Engineer: A cysteine set in a helix, among hydrophobic and acidic neighbours, marks this site on the target, tRNA 2-thiouridine synthesizing protein B from Paraferrimonas haliotis. The binder is a nanobody, numbered sequentially along its chain.

The target sequence is: MILHRINTAHTESNGLDVCLTYLNDNDTLVLAQNAVVCACMPSLKQRLSGLSVKIMSDDLTARGLQHKLTIDAELIDDSQFVELCASHNKVITW

The starting binder is: QVQLQESGGGLVQAGGSLRLSCAASGNTISNYFMGWYRQAPGKEREFVAAIIRGGSTYYADSVKGRFTISRDNAKNTVYLQMNSLKPEDTAVYYCASLSNGYWGQGTQVTVSS

Predicted structure:
């Protein structure tokens, strides 16, 4: 199981696109920092739906995006992120 | 960019103690999720400990009560105090920035029985 963390928005880099190419069924995707915008883009809804997606709650709130989500994904805090790191064999940041 | 350099590894007898250091350069670490991982020969890399931005700490069950992670922001350094060491703790220990994906080169810890 690999934990994938994305920090950049889809418009800033190809990090999400590349990550989705390598994502396996048991992997977890964490959207953090500017990447939380990706969970608010209708154009990405289909690609993200059905994946194990987590969103850093503080990053979403800091950008005023709590009511703009286009996907159904768990919001997590810093302690929950560390727990994910502890339960996965590998952590990759894109 | 952040560069991470571990130090403090070595050979120690079971029951002994070591303190690992992870010096960061290129940026301050006070706002980062910092952690330690370890990899024993023939095994996958495993989580050991983490410290988050607010100072809260987390430990793998196998090290709770024996290891302590701490951070010195003035020295831009993360420490792992390892007490009551066991042969099973023998591994290469890696410092990491968990939120940014930066890893150190590792420091060998060998615990003899």
């Amino acid at each position: 199981m690999i934990l994938h963390r994305i920090n950049t928005a889809h418009t800033e880099s190809n990090g999400l696109d590349v990550c989705l190419t390598y994502l396996n069924d048991n992997d977890t995707l964490v959207l953090a920092q500017n990447a939380v915008v990706c969970a608010c883009m209708p154009s990405l809804k289909q690609r993200l739906s059905g994946l194990s997606v987590k969103i850093m709650s503080d990053d979403l709130t800091a950008r005023g995006l709590q009511h703009k989500l286009t996907i159904d994904a768990e919001l997590i805090d810093d302690s929950q992120f560390v727990e994910l790191c502890a339960s996965h064999n590998k952590v990759i940041t894109w | 960019q952040v560069q991470l350099q571990e130090s403090g590894g070595g050979l120690v007898q079971a029951g002994g103690s070591l303190r690992l250091s992870c010096a960061a350069s290129g940026n301050t670490i006070s706002n980062y999720f910092m952690g330690w991982y370890r990899q024993a020969p023939g095994k996958e890399r495993e989580f050991v400990a983490a410290i988050i931005r607010g100072g809260s700490t987390y430990y793998a069950d196998s090290v709770k009560g024996r290891f302590t992670i701490s951070r010195d922001n003035a020295k831009n350094t993360v420490y792992l105090q390892m007490n009551s060491l066991k042969p099973e703790d023998t591994a290469v220990y890696y410092c990491a920035s968990l939120s940014n994906g930066y890893w150190g080169q590792g420091t060998q810890v060998t615990v003899s029985s």

Where do the two meet?

Analyst: Every structure and outcome here is a computed prediction, with no binding measurements behind it. The binder's CDR1, CDR2 and framework cover a helical stretch of the target from Asp78 to Ala86, which includes that cysteine, Cys85. The CDR3 backbone forms hydrogen bonds to the target's Arg5, Asn7 and Thr93.

Engineer: What happens with Leu98 to Met and Gly101 to His, both in CDR3?

Analyst: Predicted binding is much weaker. In the starting design, Leu98 rests against the target's Cys85, and the backbone of Gly101 hydrogen-bonds to its Thr93. The mutant cannot be placed reliably, so its contacts are unknown. A ring replacing glycine may crowd that close backbone approach, but either change could be responsible.

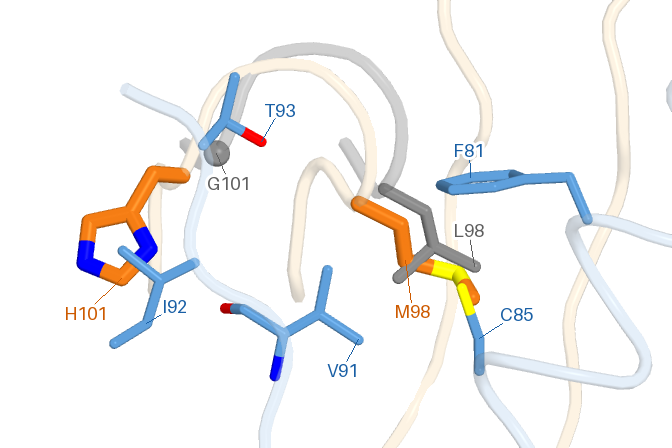
Leu98 to Met and Gly101 to His are shown near the target's Cys85 and Thr93, with old side chains gray, new ones orange and target residues blue. Here and below, any dashes link polar atoms that lie close in one sampled model; a bond that most other predictions lack is treated as absent in the text.

Engineer: And Leu98 to Phe with Gly101 to Asp?

Analyst: That pair is expected to hurt. No trustworthy pose shows whether the Cys85 packing or the Thr93 hydrogen bond survives. Phenylalanine needs more room than leucine, and aspartate adds charge while restricting the backbone, so both are plausible causes.

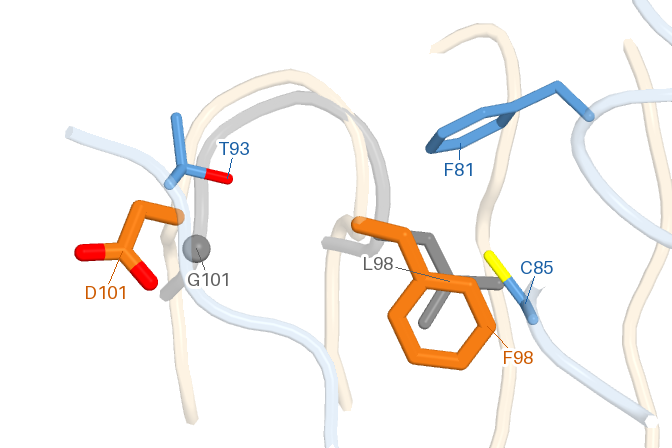
Leu98 to Phe and Gly101 to Asp are shown with the target's Phe81, Cys85 and Thr93.

Engineer: How about Phe33 to Trp in CDR1, with Ile52 to Val in CDR2?

Analyst: Predicted affinity decreases sharply. The original Phe33 lies against the target's Asp78 and Phe81, and Ile52 against its Val82. The mutant's position is uncertain, so I can only suggest that tryptophan is too bulky to sit against this helix.

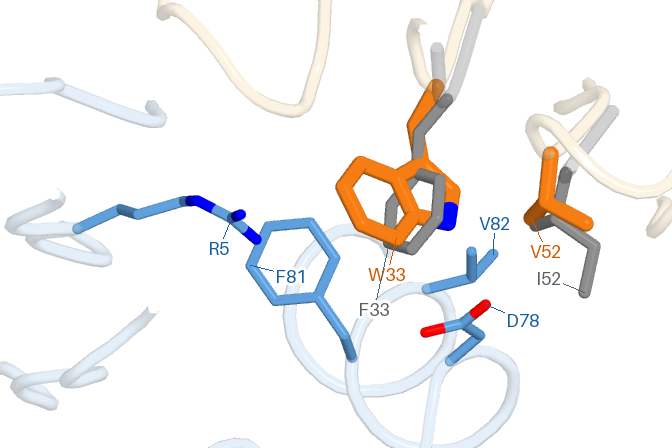
Phe33 to Trp and Ile52 to Val appear beside the target's Asp78, Phe81 and Val82.

Engineer: What does Phe33 to Asn do, together with Leu98 to Ile in CDR3?

Analyst: The predicted effect is negative, and again there is no dependable pose. Polar asparagine may be a poor partner for the target's Phe81, while isoleucine branches closer to the backbone than leucine and may fit Cys85 differently.

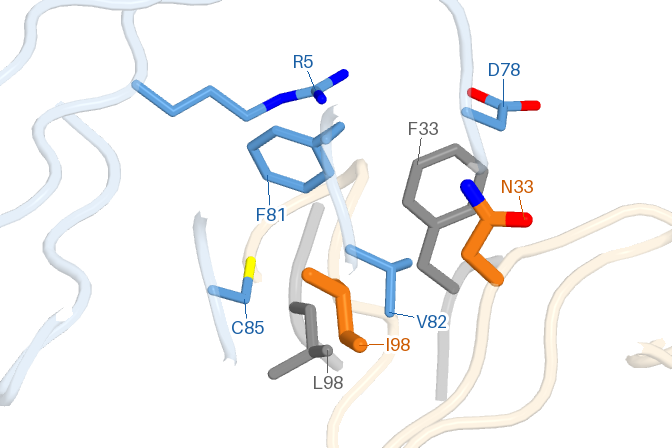
Phe33 to Asn and Leu98 to Ile appear with the target's Asp78, Phe81 and Cys85.

Engineer: And Phe33 to Ile, with Tyr58 to Leu in CDR2?

Analyst: Predicted binding is much stronger, and this becomes the running best. Ile33 keeps the contacts with the target's Asp78 and Phe81. Where Tyr58 lay on the target's Ser79 and Val82, Leu58 lies on Val82 and Glu83. The binder's framework Tyr37 also loses its hydrogen bond to the Cys85 backbone. Compact aliphatic side chains may fit the helix better than rings, though the two changes share the credit.

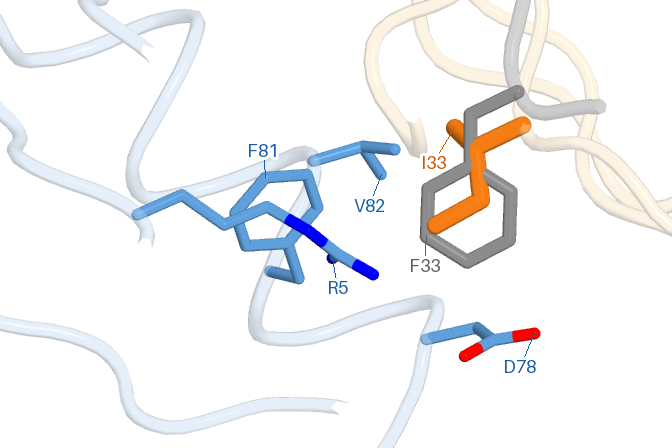
Phe33 to Ile is shown against the target's Asp78, Phe81 and Val82.

Engineer: From that design, what about Asn31 to Asp in CDR1 and Ser99 to Thr in CDR3?

Analyst: Predicted affinity is essentially unchanged, so the running best stays. Neither residue at 31 makes lasting contact with the target. Thr99 keeps serine's hydrogen bonds to the target's Arg5 and Asn7. These come from the binder's backbone, which probably explains why a similar small side chain is tolerated.

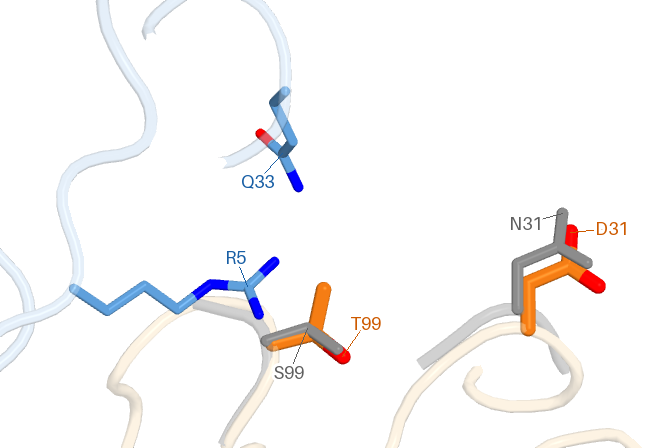
Asn31 to Asp and Ser99 to Thr are shown with the target's Arg5 and Gln33.

Engineer: What comes of Leu98 to Pro and Ser99 to His, side by side in CDR3?

Analyst: They are expected to hurt badly. The original pair holds the target's Cys85, Arg5 and Asn7, and the mutant has no credible placement. Proline constrains the backbone and histidine adds bulk, so either might distort the loop that supplies those contacts.

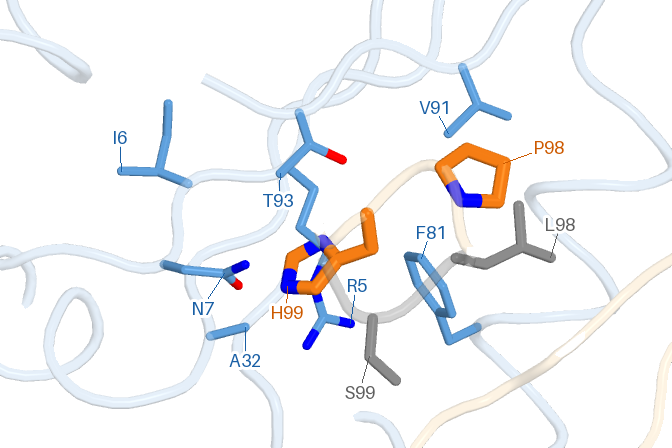
Leu98 to Pro and Ser99 to His, laid onto the earlier design's pose, appear near the target's Arg5, Asn7 and Phe81.

Engineer: And Ile52 to Thr in CDR2, with Ser99 to Ala?

Analyst: Predicted binding is weaker. In the running best, Ile52 touches the target's Asp78 and Val82, whereas Thr52 here reaches only Asp78. Ala99 keeps both backbone hydrogen bonds and also leans on the target's Arg5. The lost Val82 contact or the missing serine hydroxyl could matter, and this pair cannot separate them.

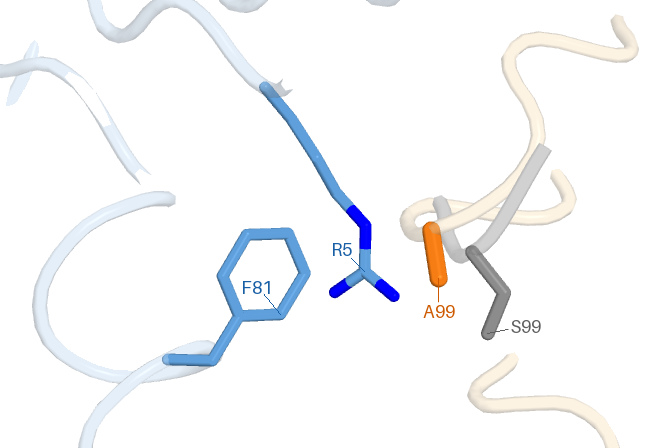
Ser99 to Ala is shown beside the target's Arg5 and Phe81.

Engineer: How does Leu98 to Ile fare with its CDR3 neighbour changed too, Asn100 to Tyr?

Analyst: The predicted effect is strongly negative. Ile98 contacts the target's Phe81 instead of Cys85. Asn100 only grazes the target's Asn7, Gln33 and Thr93, while Tyr100 lies against Gln33 and hydrogen-bonds to it. That new bond does not rescue the mutant, perhaps because leaving Cys85 costs more.

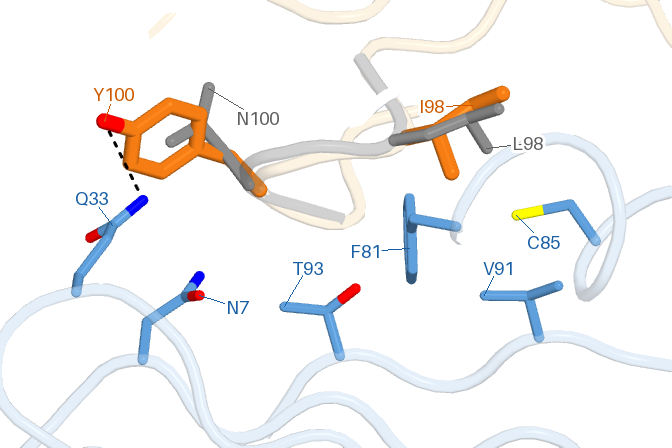
Leu98 to Ile and Asn100 to Tyr appear with the target's Gln33, Phe81 and Cys85.

Engineer: What about Ile52 to Gly and Asn100 to Gly?

Analyst: Predicted affinity decreases greatly. Gly52 gives up the packing on the target's Asp78 and Val82, although the binder's Ile33 now reaches Val82. Gly100 still just brushes the target's Asn7 and Thr93. Stripping away the side chain at 52 probably leaves a gap, and the glycines may also loosen both loops.

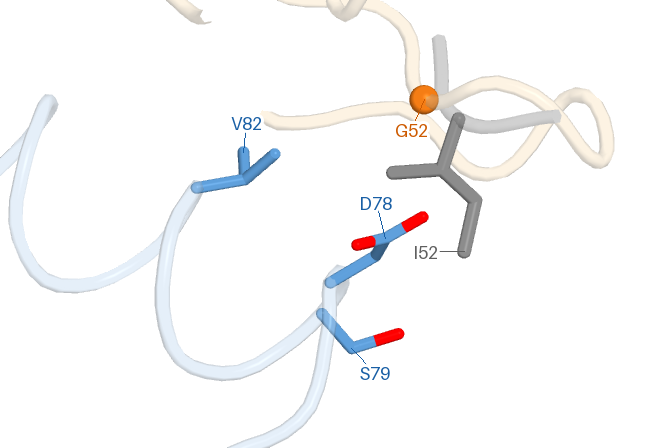
Ile52 to Gly is shown near the target's Asp78, Ser79 and Val82.

Engineer: And Ile33 to Tyr, with Ala50 to Thr in CDR2?

Analyst: Predicted binding is far weaker. Tyr33 keeps isoleucine's partners, adds the target's Val82 and hydrogen-bonds to its Asp78. The binder's Tyr32 also packs against Asp78 and hydrogen-bonds to it, and Tyr37 regains its bond to the Cys85 backbone. However, Thr50 hardly meets Val82, where alanine sits snugly. The mostly added contacts do not explain the result, though larger side chains may disturb the fit around Val82.

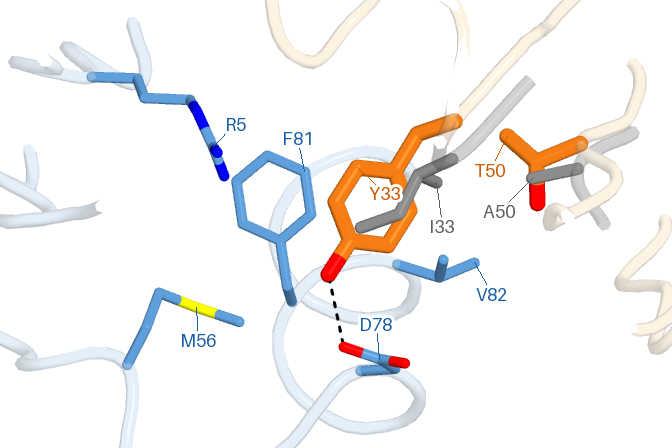
Ile33 to Tyr and Ala50 to Thr appear with the target's Asp78, Phe81 and Val82.

Engineer: What follows from Ala50 to Leu and Asn100 to Gln?

Analyst: This combination is expected to hurt considerably, and the mutant finds no convincing pose. Asn100 makes only glancing contact to begin with, but even tiny Ala50 reaches the target's Val82. I suspect there is too little space at 50 for leucine, though glutamine may contribute.

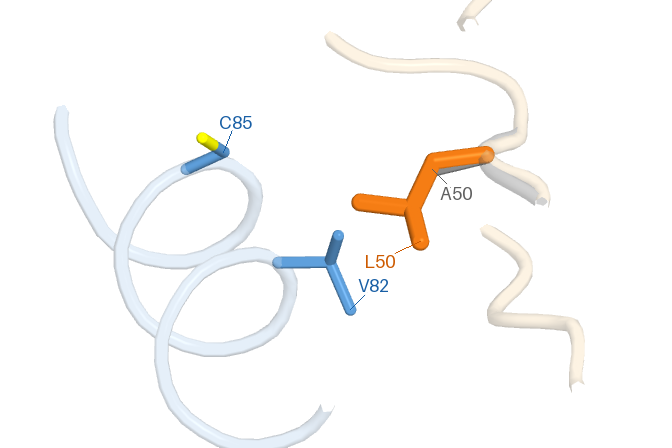
Ala50 to Leu, laid onto the earlier design's pose, is shown by the target's Val82 and Cys85.

Engineer: And Leu58 to Phe in CDR2, with Leu98 to Phe in CDR3?

Analyst: The predicted effect is markedly negative. Phe58 keeps the target's Val82 and Glu83 and adds Ser79, while Phe98 still rests on Cys85. No lost contact accounts for the drop. Rigid rings may simply match this surface less well than leucines.

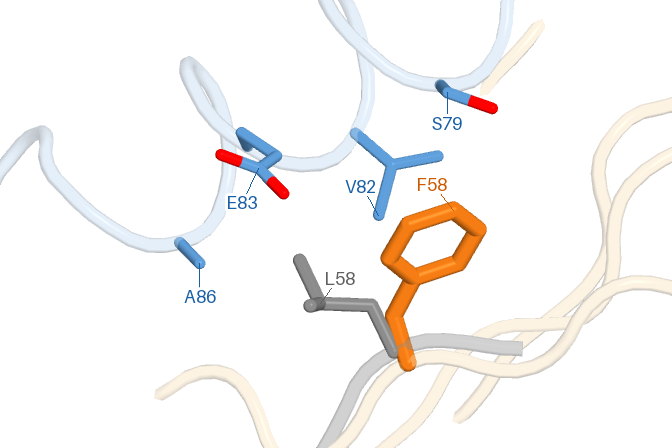
Leu58 to Phe is shown against the target's Ser79, Val82 and Glu83.

Engineer: What about Tyr32 to Met in CDR1, with Ile52 to Thr?

Analyst: Predicted affinity increases, making this the running best. Neither residue at 32 touches the target consistently. Thr52 keeps isoleucine's contacts with the target's Asp78 and Val82, and the binder's Arg53 gains a backbone hydrogen bond to Asp78. Threonine is branched like isoleucine but smaller, which may let CDR2 settle closer. Because it also appears in the mutant with Ala99, where predicted binding is weaker, its value seems to depend on context, and Met32 may act indirectly.

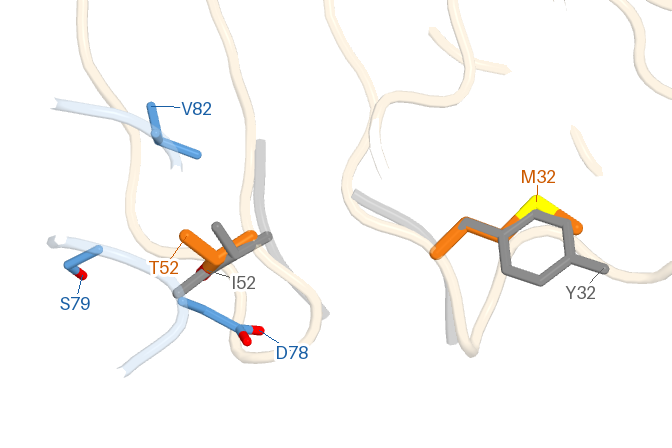
Tyr32 to Met and Ile52 to Thr appear with the target's Asp78, Ser79 and Val82.

Engineer: On that background, what do Ile33 to Thr and Gly101 to Arg do?

Analyst: Predicted binding becomes much weaker. Thr33 loses the target's Phe81 and only skims Asp78 and Val82, and the binder's Arg53 loses its backbone bond to Asp78. Arg101 lies against the target's Thr93, which glycine by now only grazes. Threonine may offer too little hydrophobic surface at 33, though arginine could also disturb CDR3.

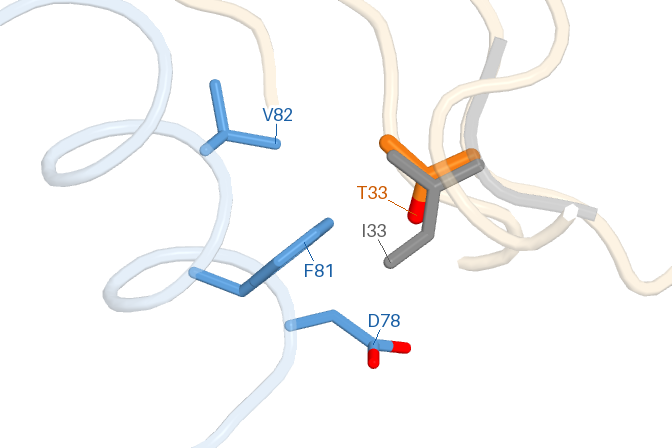
Ile33 to Thr is shown by the target's Asp78, Phe81 and Val82.

Engineer: And Ser99 to Leu with Asn100 to Gln?

Analyst: Predicted affinity decreases steeply. Leu99 gains packing on the target's Ala32, Met56 and Phe81 and keeps the backbone bond to Arg5, but loses the one to Asn7. Gln100 trades asparagine's faint contacts for a backbone bond to Arg5. The binder's Arg53 also loses a salt bridge to the target's Asp58. Accommodating leucine may shift the binder at the expense of these polar contacts.

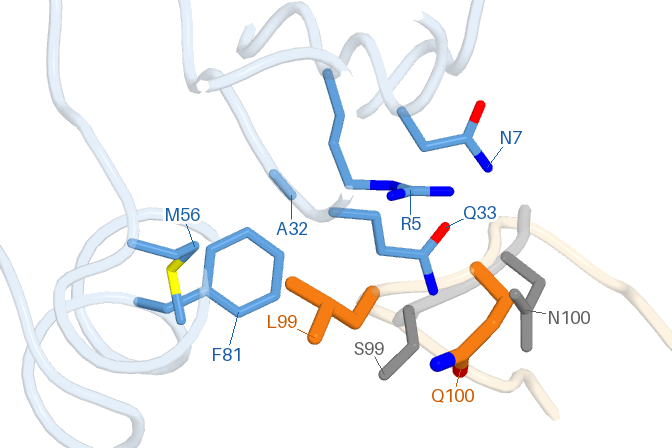
Ser99 to Leu and Asn100 to Gln appear among the target's Arg5, Asn7, Ala32, Met56 and Phe81.

Engineer: Which design comes out best overall?

Analyst: The one carrying Tyr32 to Met, Phe33 to Ile, Ile52 to Thr and Tyr58 to Leu. Its interface is modelled with confidence, and its predicted binding is much stronger than the starting design's.

Its sequence is: QVQLQESGGGLVQAGGSLRLSCAASGNTISNMIMGWYRQAPGKEREFVAAITRGGSTLYADSVKGRFTISRDNAKNTVYLQMNSLKPEDTAVYYCASLSNGYWGQGTQVTVSS

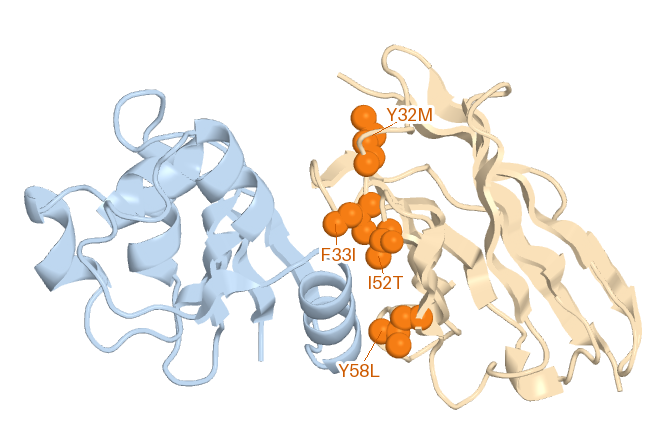
The whole final complex shows the target in pale blue and the binder in pale orange, with side chains that differ from the start as orange spheres.

Engineer: So what does this target want from a binder?

Analyst: The predictions favor compact side chains fitted to its helix: Ile33 on the target's Asp78 and Phe81, with Ala50, Thr52 and Leu58 around its Val82. The binder's Leu98 and framework Phe47 cover Cys85, with Phe47 also reaching Ala86. Its Arg53 supplies positive charge for the target's Asp58 and Asp78, and serine or threonine at 99 keeps the backbone bonded to the target's Arg5 and Asn7.

Since the changes come in pairs, the cautions are inferences. In the binder, the predictions disfavor rings at 33 and 58, small polar residues at 33, glycine at 52, extra bulk at 50 or 99, and replacing Leu98, Asn100 or Gly101. Close fit with intact polar anchors appears to matter more than added contacts.